Fitting a minibinder to an ATP-binding cassette domain

How can a small helical protein cover a greasy patch while also accommodating the charges around it? This site, on an ATP-binding cassette domain-containing protein from the Terrabacteria group, sets leucines and phenylalanines among arginines and acidic residues. Burying the nonpolar groups is generally favorable, whereas taking water away from an unpaired charge is costly.

The target sequence is: MTLQLDGRITRGEFAIDVALSIGNEVLGITGPNGVGKTSILRVVAGLTSLSAGSLELSGAVLDSPTQDIFVKPEQRNVGMMFQDHSLLPFLTAEENIVFALRARGVRVRDARAVATNQLEAAGIGQYRSLLPHQLSGGQSQRVCLARALVGSPRVVLLDEPLSALDELARPLVRTNLRAALQQLDGPKIIVSHDSADIDALCDRVIAL

The starting binder, 77 residues long, is: MDLPEFIEALMTANPLVVKHATGPAREEFERVGRRFYELVQAEDEDNEEELEELQAAIDAFAEFMSEDRLQDYLERR

Predicted complex (target, then binder):
Amino acid sequence: MTLQLDGRITRGEFAIDVALSIGNEVLGITGPNGVGKTSILRVVAGLTSLSAGSLELSGAVLDSPTQDIFVKPEQRNVGMMFQDHSLLPFLTAEENIVFALRARGVRVRDARAVATNQLEAAGIGQYRSLLPHQLSGGQSQRVCLARALVGSPRVVLLDEPLSALDELARPLVRTNLRAALQQLDGPKIIVSHDSADIDALCDRVIAL
Amino acid sequence: MDLPEFIEALMTANPLVVKHATGPAREEFERVGRRFYELVQAEDEDNEEELEELQAAIDAFAEFMSEDRLQDYLERR
């Protein structure tokens, strides 16, 4: 399974040209804030469109202005975590994960079992019934990460997935994340400023 | 709109509503979202009319929260 992006992303006054091809591997993206790292993730997720060129997954076109093709985000089967930790504030930690699984056709009873096990494995099972405002930033980040990885996504997009974790939790969550990514087939993209996270998680790295 | 499309719209709009919407609009978004979740989890056939009304309300919020607003939000972090 190969993700191929060769195009232009336009954002206000700025544009970037990007060319990358990602197989079953973890690609790290580094560089200064505002250079376009999040814009690349947003284009792959379908949250914004290319201004030129194309995006393909396993030869299927997801975005091509010239061909007038734009596959909606919900049809791309992408697991994503953006830096803002966008948990649904009216759902508990467990319910946030259940909802993502339900969206991919998992039956409610099975979804609850998977969500409970994911939170236990992340070391935050005791907080499963808490609402997002009752969670620490690091706990919220772990819930968002678990939500991004469940349901066998075809592509995984992680924007600073470990940034809110303290020194004690970060190595354990990093190890668990590495294991989870290795079990998923398909492209994974991680944006990070932390060299330890890049070294441990990514198969190769590009700098913007 | 099918269920996956609807859930994706809700999740896409959520960070902008949480960050920028205030008062009654935010309260209504959260009330509608919670009620929708409860109805979908119950899988009750007798609530189809309520589900349609809730979907229309969430569709209006998703339409209100365009990609441009999401892009602006992400750039300002």
């Amino acid at each position: 399974m190969t993700l191929q992006l060769d195009g232009r992303i336009t954002r206000g006054e700025f544009a970037i040209d990007v060319a990358l091809s990602i197989g079953n591997e973890v690609l790290g993206i580094t560089g200064p804030n505002g250079v376009g790292k999040t814009s690349i993730l947003r284009v792959v997720a379908g949250l914004t469109s290319l201004s030129a060129g194309s995006l393909e997954l396993s030869g299927a076109v997801l975005d091509s202005p010239t061909q007038d093709i734009f596959v909606k985000p919900e049809q791309r089967n992408v697991g994503m975590m953006f830096q803002d930790h966008s948990l649904l504030p009216f759902l508990t930690a467990e319910e946030n994960i259940v909802f993502a699984l339900r969206a991919r056709g998992v039956r409610v009873r099975d979804a609850r079992a998977v969500a409970t096990n994911q939170l236990e494995a992340a070391g935050i099972g005791q907080y499963r019934s808490l609402l997002p405002h009752q969670l620490s930033g690091g706990q919220s980040q772990r819930v968002c990460l678990a939500r991004a990885l469940v349901g066998s996504p075809r592509v995984v997009l992680l924007d600073e997935p470990l940034s809110a974790l303290d020194e004690l939790a970060r190595p354990l969550v990093r190890t668990n994340l590495r294991a989870a990514l290795q079990q998923l087939d398909g492209p994974k993209i991680i944006v990070s400023h932390d060299s330890a996270d890049i070294d441990a998680l990514c198969d190769r790295v590009i700098a913007l | 709109m099918d269920l996956p499309e609807f859930i994706e719209a809700l999740m896409t709009a959520n960070p902008l509503v949480v960050k920028h919407a205030t008062g009654p609009a935010r309260e209504e978004f959260e009330r509608v979202g919670r009620r929708f979740y409860e109805l979908v989890q119950a899988e009750d056939e007798d609530n189809e009319e309520e589900l349609e009304e809730l979907q229309a309300a969430i569709d209006a919020f998703a339409e209100f929260m365009s990609e441009d607003r999401l892009q602006d939000y992400l750039e300002r972090r």

Every structure described here, and every gain, loss or lack of change, is a computed estimate rather than a measurement. Each trial modifies the baseline, meaning the best design so far.

What happens on changing binder methionine 11 to glutamine and phenylalanine 29 to methionine? The pair is expected to hurt. In the baseline, Met11 rests against target Leu88 and Arg147, and Phe29 against target Phe90. The variant cannot be placed reliably on the target, so lost nonpolar packing is only a plausible cause, and neither substitution can be blamed alone.

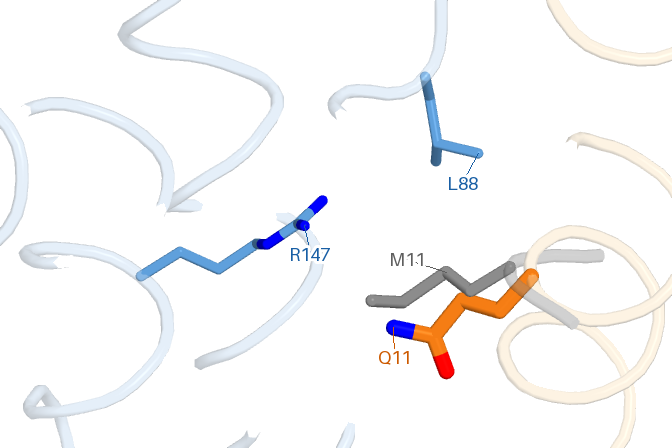
Methionine 11 to glutamine beside target Leu88 and Arg147, with the old side chain gray, the new one orange and target residues blue. Dashes in these pictures mark polar contacts in a single prediction; the text follows the consensus of the predictions, so the two can differ.

How does changing binder tyrosine 37 to glycine affect the design? It ranks lower. Tyr37 reaches from the second helix to target Leu91, Glu95 and Phe99. Glycine offers no side chain to cover them and tends to loosen helices, either of which may explain why no dependable binding arrangement emerges.

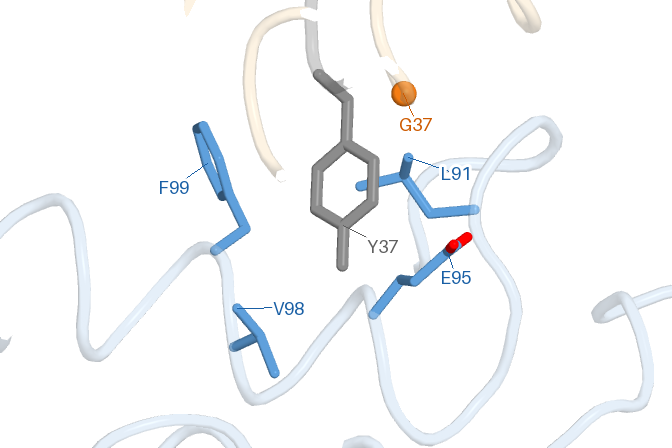
Tyrosine 37 to glycine, with target Leu91, Glu95, Val98 and Phe99.

What follows from changing binder asparagine 14 to valine? This is predicted to strengthen binding, and Val14 enters the baseline. Asn14, in the first helix, hydrogen-bonds to the backbone of target Leu87 and touches Leu88. Valine gives up that bond but meets both Leu88 and Phe90, suggesting that a nonpolar group suits this loop. Nearby, binder Met11 gains target Phe99 and Ala100, while binder Leu10 loses Phe90.

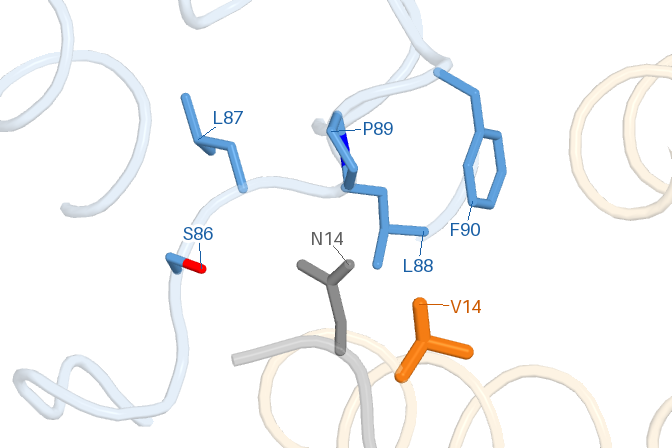
Asparagine 14 to valine, with the target loop from Ser86 to Phe90.

Does changing binder arginine 77 to glutamine matter? The ranking is about the same, so the baseline stays. Neither side chain at this chain end makes lasting contact with the target.

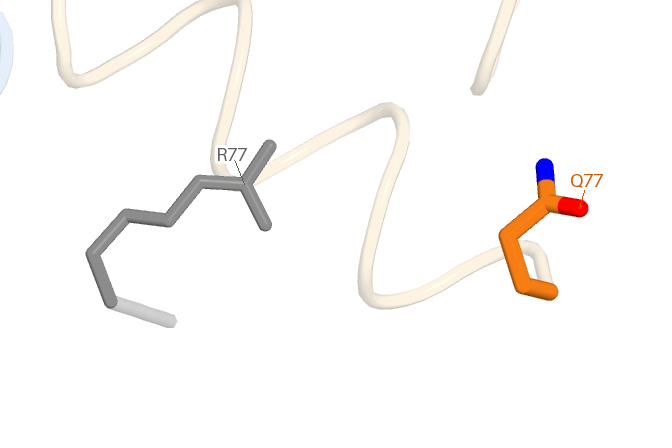
Arginine 77 to glutamine, with the old binder overlaid on the new pose and no target residue close enough to draw.

What comes of changing binder glutamate 5 to aspartate and arginine 34 to glutamine? Together they are predicted to weaken binding greatly. Glu5 only grazes target Glu74 and Gln75, whereas Arg34 lies against target Phe90 and forms a salt bridge with Glu95. Neutral glutamine cannot keep that charge pair. This is a likely cause, though the substitutions are not separated and the variant's placement is uncertain.

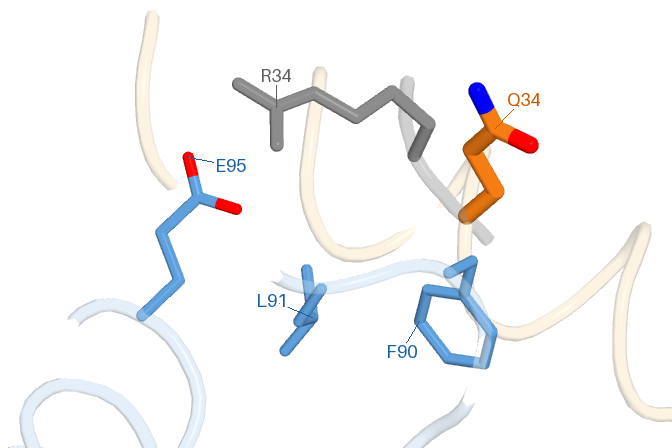
Arginine 34 to glutamine, with target Phe90, Leu91 and Glu95.

How does the design fare on changing binder tyrosine 37 to alanine? It ranks far lower, with no trustworthy model of the complex. Alanine favors helices, yet its methyl group cannot span target Leu91, Glu95 and Phe99. Taken with the glycine result, this points to the missing ring more than to helix flexibility.

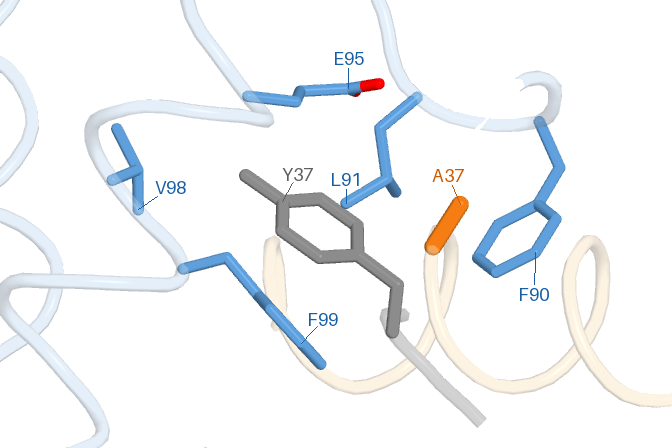
Tyrosine 37 to alanine, with target Phe90, Leu91, Glu95, Val98 and Phe99.

What is the effect of changing binder proline 15 to alanine and lysine 19 to isoleucine? The combination is predicted to destabilize the complex severely. In the baseline's first helix, Pro15 touches target His85 and Lys19 pairs with target Asp84. Isoleucine cannot make that salt bridge, and replacing proline may alter the local backbone. The variant has no well-defined position on the target, so either explanation remains open.

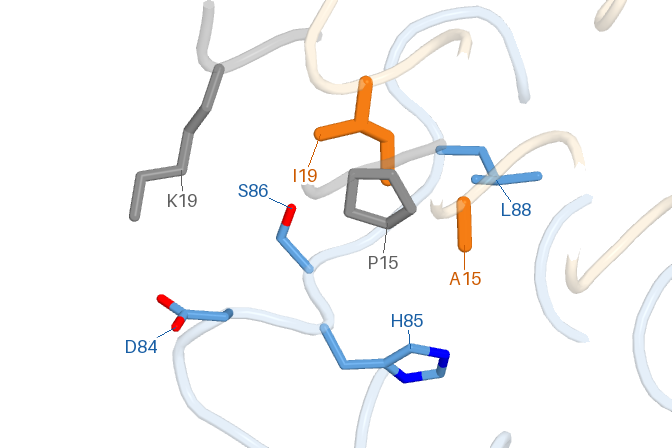
Proline 15 to alanine and lysine 19 to isoleucine, overlaid on the earlier pose beside target Asp84, His85, Ser86 and Leu88.

What does changing binder isoleucine 7 to methionine do? It is expected to help, and Met7 is carried forward. Both side chains contact target Phe99, Arg102 and Ala103, so the partners alone do not explain the gain. The longer, more flexible methionine may fit this target helix more comfortably. Elsewhere, binder Glu5 and Glu43 gain packing against target Gln75 and Arg102 respectively, while binder Met11 loses target Arg147.

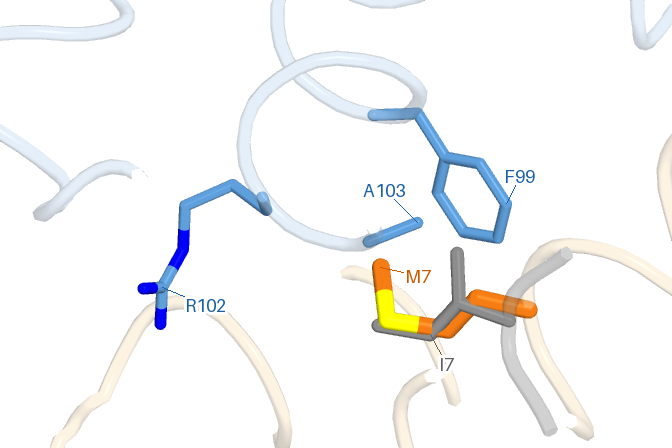
Isoleucine 7 to methionine, with target Phe99, Arg102 and Ala103.

Does changing binder glutamate 30 to leucine shift the ranking? It makes no appreciable difference, and Glu30 stays. Both residues lie against target Pro89 and Phe90, so glutamate's carbon stem may already supply the useful packing. An added contact between binder Phe61 and target Phe90 brings no clear benefit.

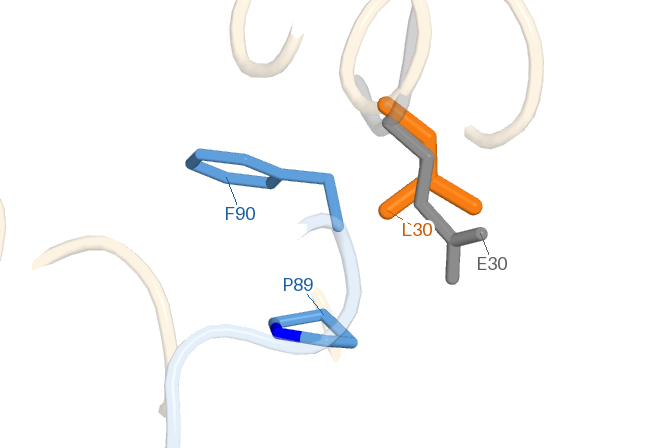
Glutamate 30 to leucine, with target Pro89 and Phe90.

What results from changing binder leucine 10 to isoleucine and arginine 34 to glycine? The pair is predicted to weaken binding. Ile10 keeps leucine's contacts with target Leu88 and Phe99. Gly34 merely brushes target Phe90, losing arginine's hydrogen bond to that residue's backbone and its salt bridge with target Glu95. Position 34 is again the likelier cause, although it has not been changed alone.

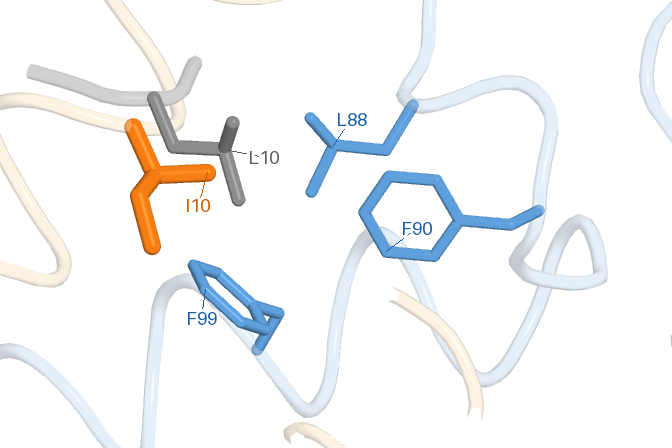
Leucine 10 to isoleucine, with target Leu88, Phe90 and Phe99.

How does the design respond to changing binder glutamate 8 to arginine and leucine 10 to methionine? These substitutions are predicted to stabilize the complex, and both join the baseline. Glu8 has a salt bridge with target Arg104. Arg8 trades it for hydrogen bonds to the backbones of target Glu74 and Ala103, while still packing against both. Met10 keeps target Phe99 but loses Leu88. Arginine's ability to donate hydrogen bonds to backbone carbonyls offers an explanation, but the credit belongs to the pair.

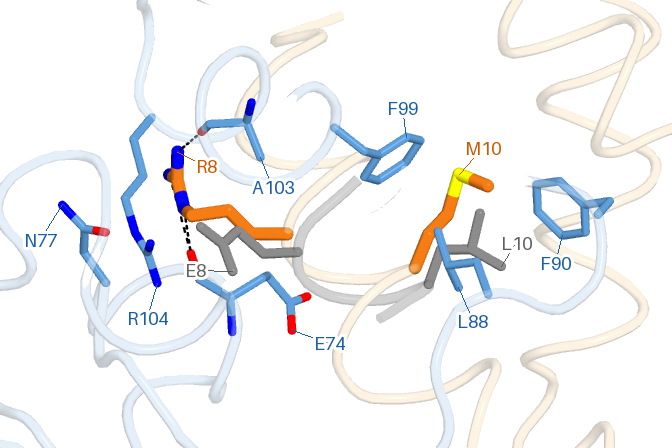
Glutamate 8 to arginine and leucine 10 to methionine, with target residues including Glu74, Leu88, Phe99, Ala103 and Arg104.

What happens on changing binder tyrosine 73 to phenylalanine? The predicted effect is neutral, and Tyr73 remains. This third-helix tyrosine has no persistent target partner, and phenylalanine only skims target Arg42 and Leu47, probably too lightly to matter.

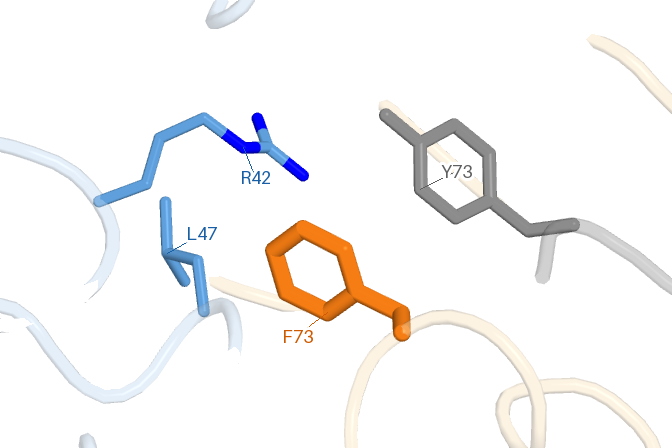
Tyrosine 73 to phenylalanine near target Arg42 and Leu47, with the old binder overlaid on the new pose.

Where does changing binder tyrosine 37 to histidine leave the design? It ranks lower. Histidine retains target Leu91 and Glu95 but loses Val98 and Phe99. Binder Gln41 and Glu43 also lose their hydrogen bond and salt bridge to target Arg102. A smaller, more polar ring apparently cannot cover this patch, consistent with the glycine and alanine results.

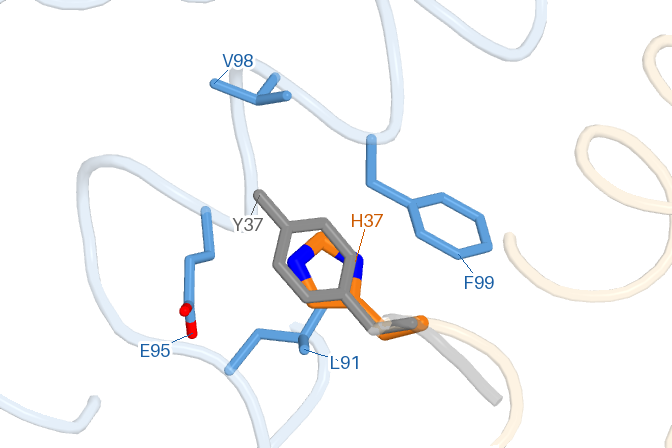
Tyrosine 37 to histidine, with target Leu91, Glu95, Val98 and Phe99.

Does changing binder aspartate 68 to alanine make a difference? The variant ranks higher and becomes the baseline. Neither residue, in the third helix, holds a contact with the target. Elsewhere, binder Thr12 gains target Leu47 and binder Glu30 loses target Phe90. These contacts do not clearly explain the result, though alanine's greater preference for helices may contribute.

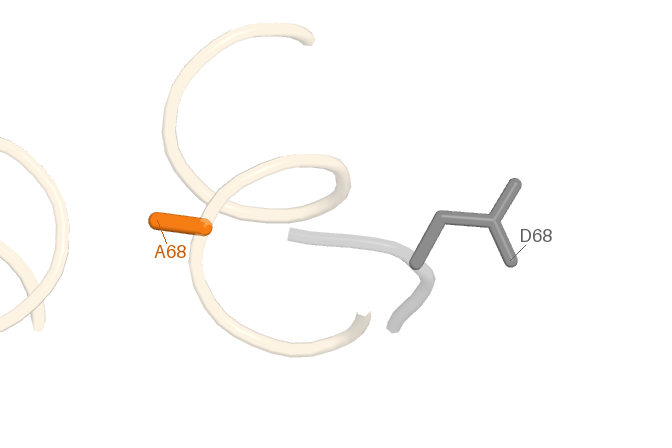
Aspartate 68 to alanine, with the old binder overlaid on the new pose and no target residue close enough to draw.

What follows from changing binder proline 4 to glutamate? Predicted binding is essentially unchanged, so Pro4 stays. Either residue touches target Ala103 from the start of the first helix, suggesting a tolerant edge position.

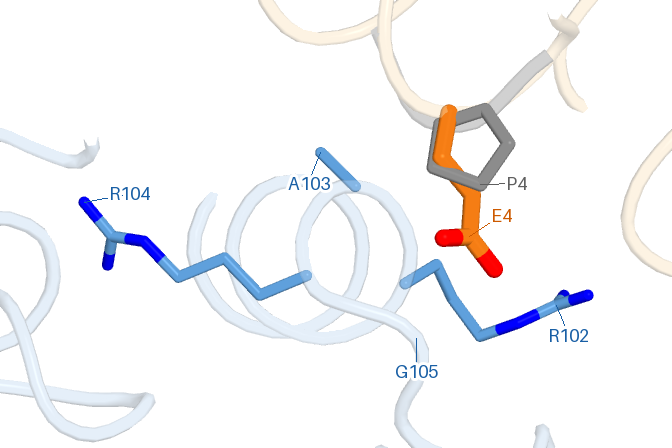
Proline 4 to glutamate, with target Arg102, Ala103, Arg104 and Gly105.

What is the effect of changing binder valine 18 to glutamate and glutamine 41 to methionine? Together they are expected to hurt, and the baseline stands. Val18 rests on target Pro89, whereas Glu18 finds no regular partner. Gln41 hydrogen-bonds to target Arg102 and touches Val108. Met41 loses that bond but spreads across target Val98, Arg102, Val108 and Arg112. The broader packing apparently fails to offset the losses, though either substitution could be responsible.

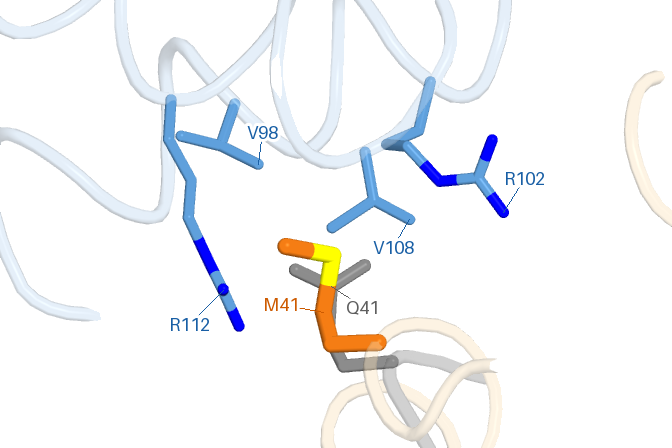
Glutamine 41 to methionine, with target Val98, Arg102, Val108 and Arg112.

The best design overall ranks far higher than the start and has a confidently predicted interface. It carries isoleucine 7 to methionine, glutamate 8 to arginine, leucine 10 to methionine, asparagine 14 to valine and aspartate 68 to alanine.

Its sequence is: MDLPEFMRAMMTAVPLVVKHATGPAREEFERVGRRFYELVQAEDEDNEEELEELQAAIDAFAEFMSEARLQDYLERR

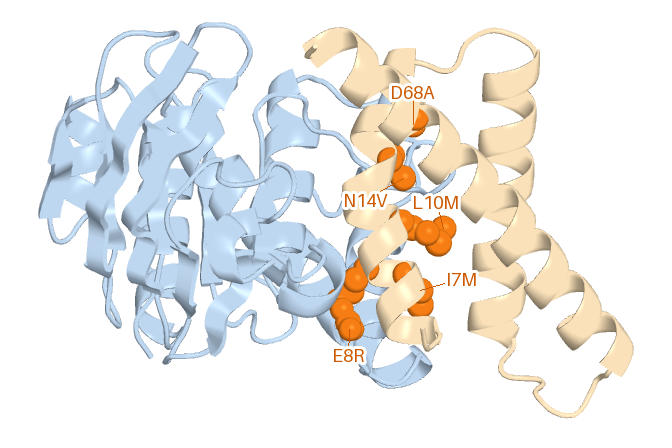
The whole final complex, with the target pale blue, the binder pale orange and side chains that differ from the start as orange spheres.

For this target, the predictions favor a nonpolar face on the binder's first helix, with Met7, Met10 and Met11 around target Phe99, and Val14 and Val18 against target Leu88 and Pro89. On the second helix, they favor a large aromatic residue at position 37, where tyrosine outranks every smaller replacement tried. Alanine is preferred to aspartate at position 68, away from the interface.

Around that center, the favored design places Arg8 against the target backbone, Arg34 against target Glu95, and Gln41 and Glu43 against target Arg102, although no trial isolates these roles. The predictions argue against shrinking Tyr37 and, less directly, against removing the positive charges at binder positions 19 and 34 or putting polar side chains at positions 11 and 18.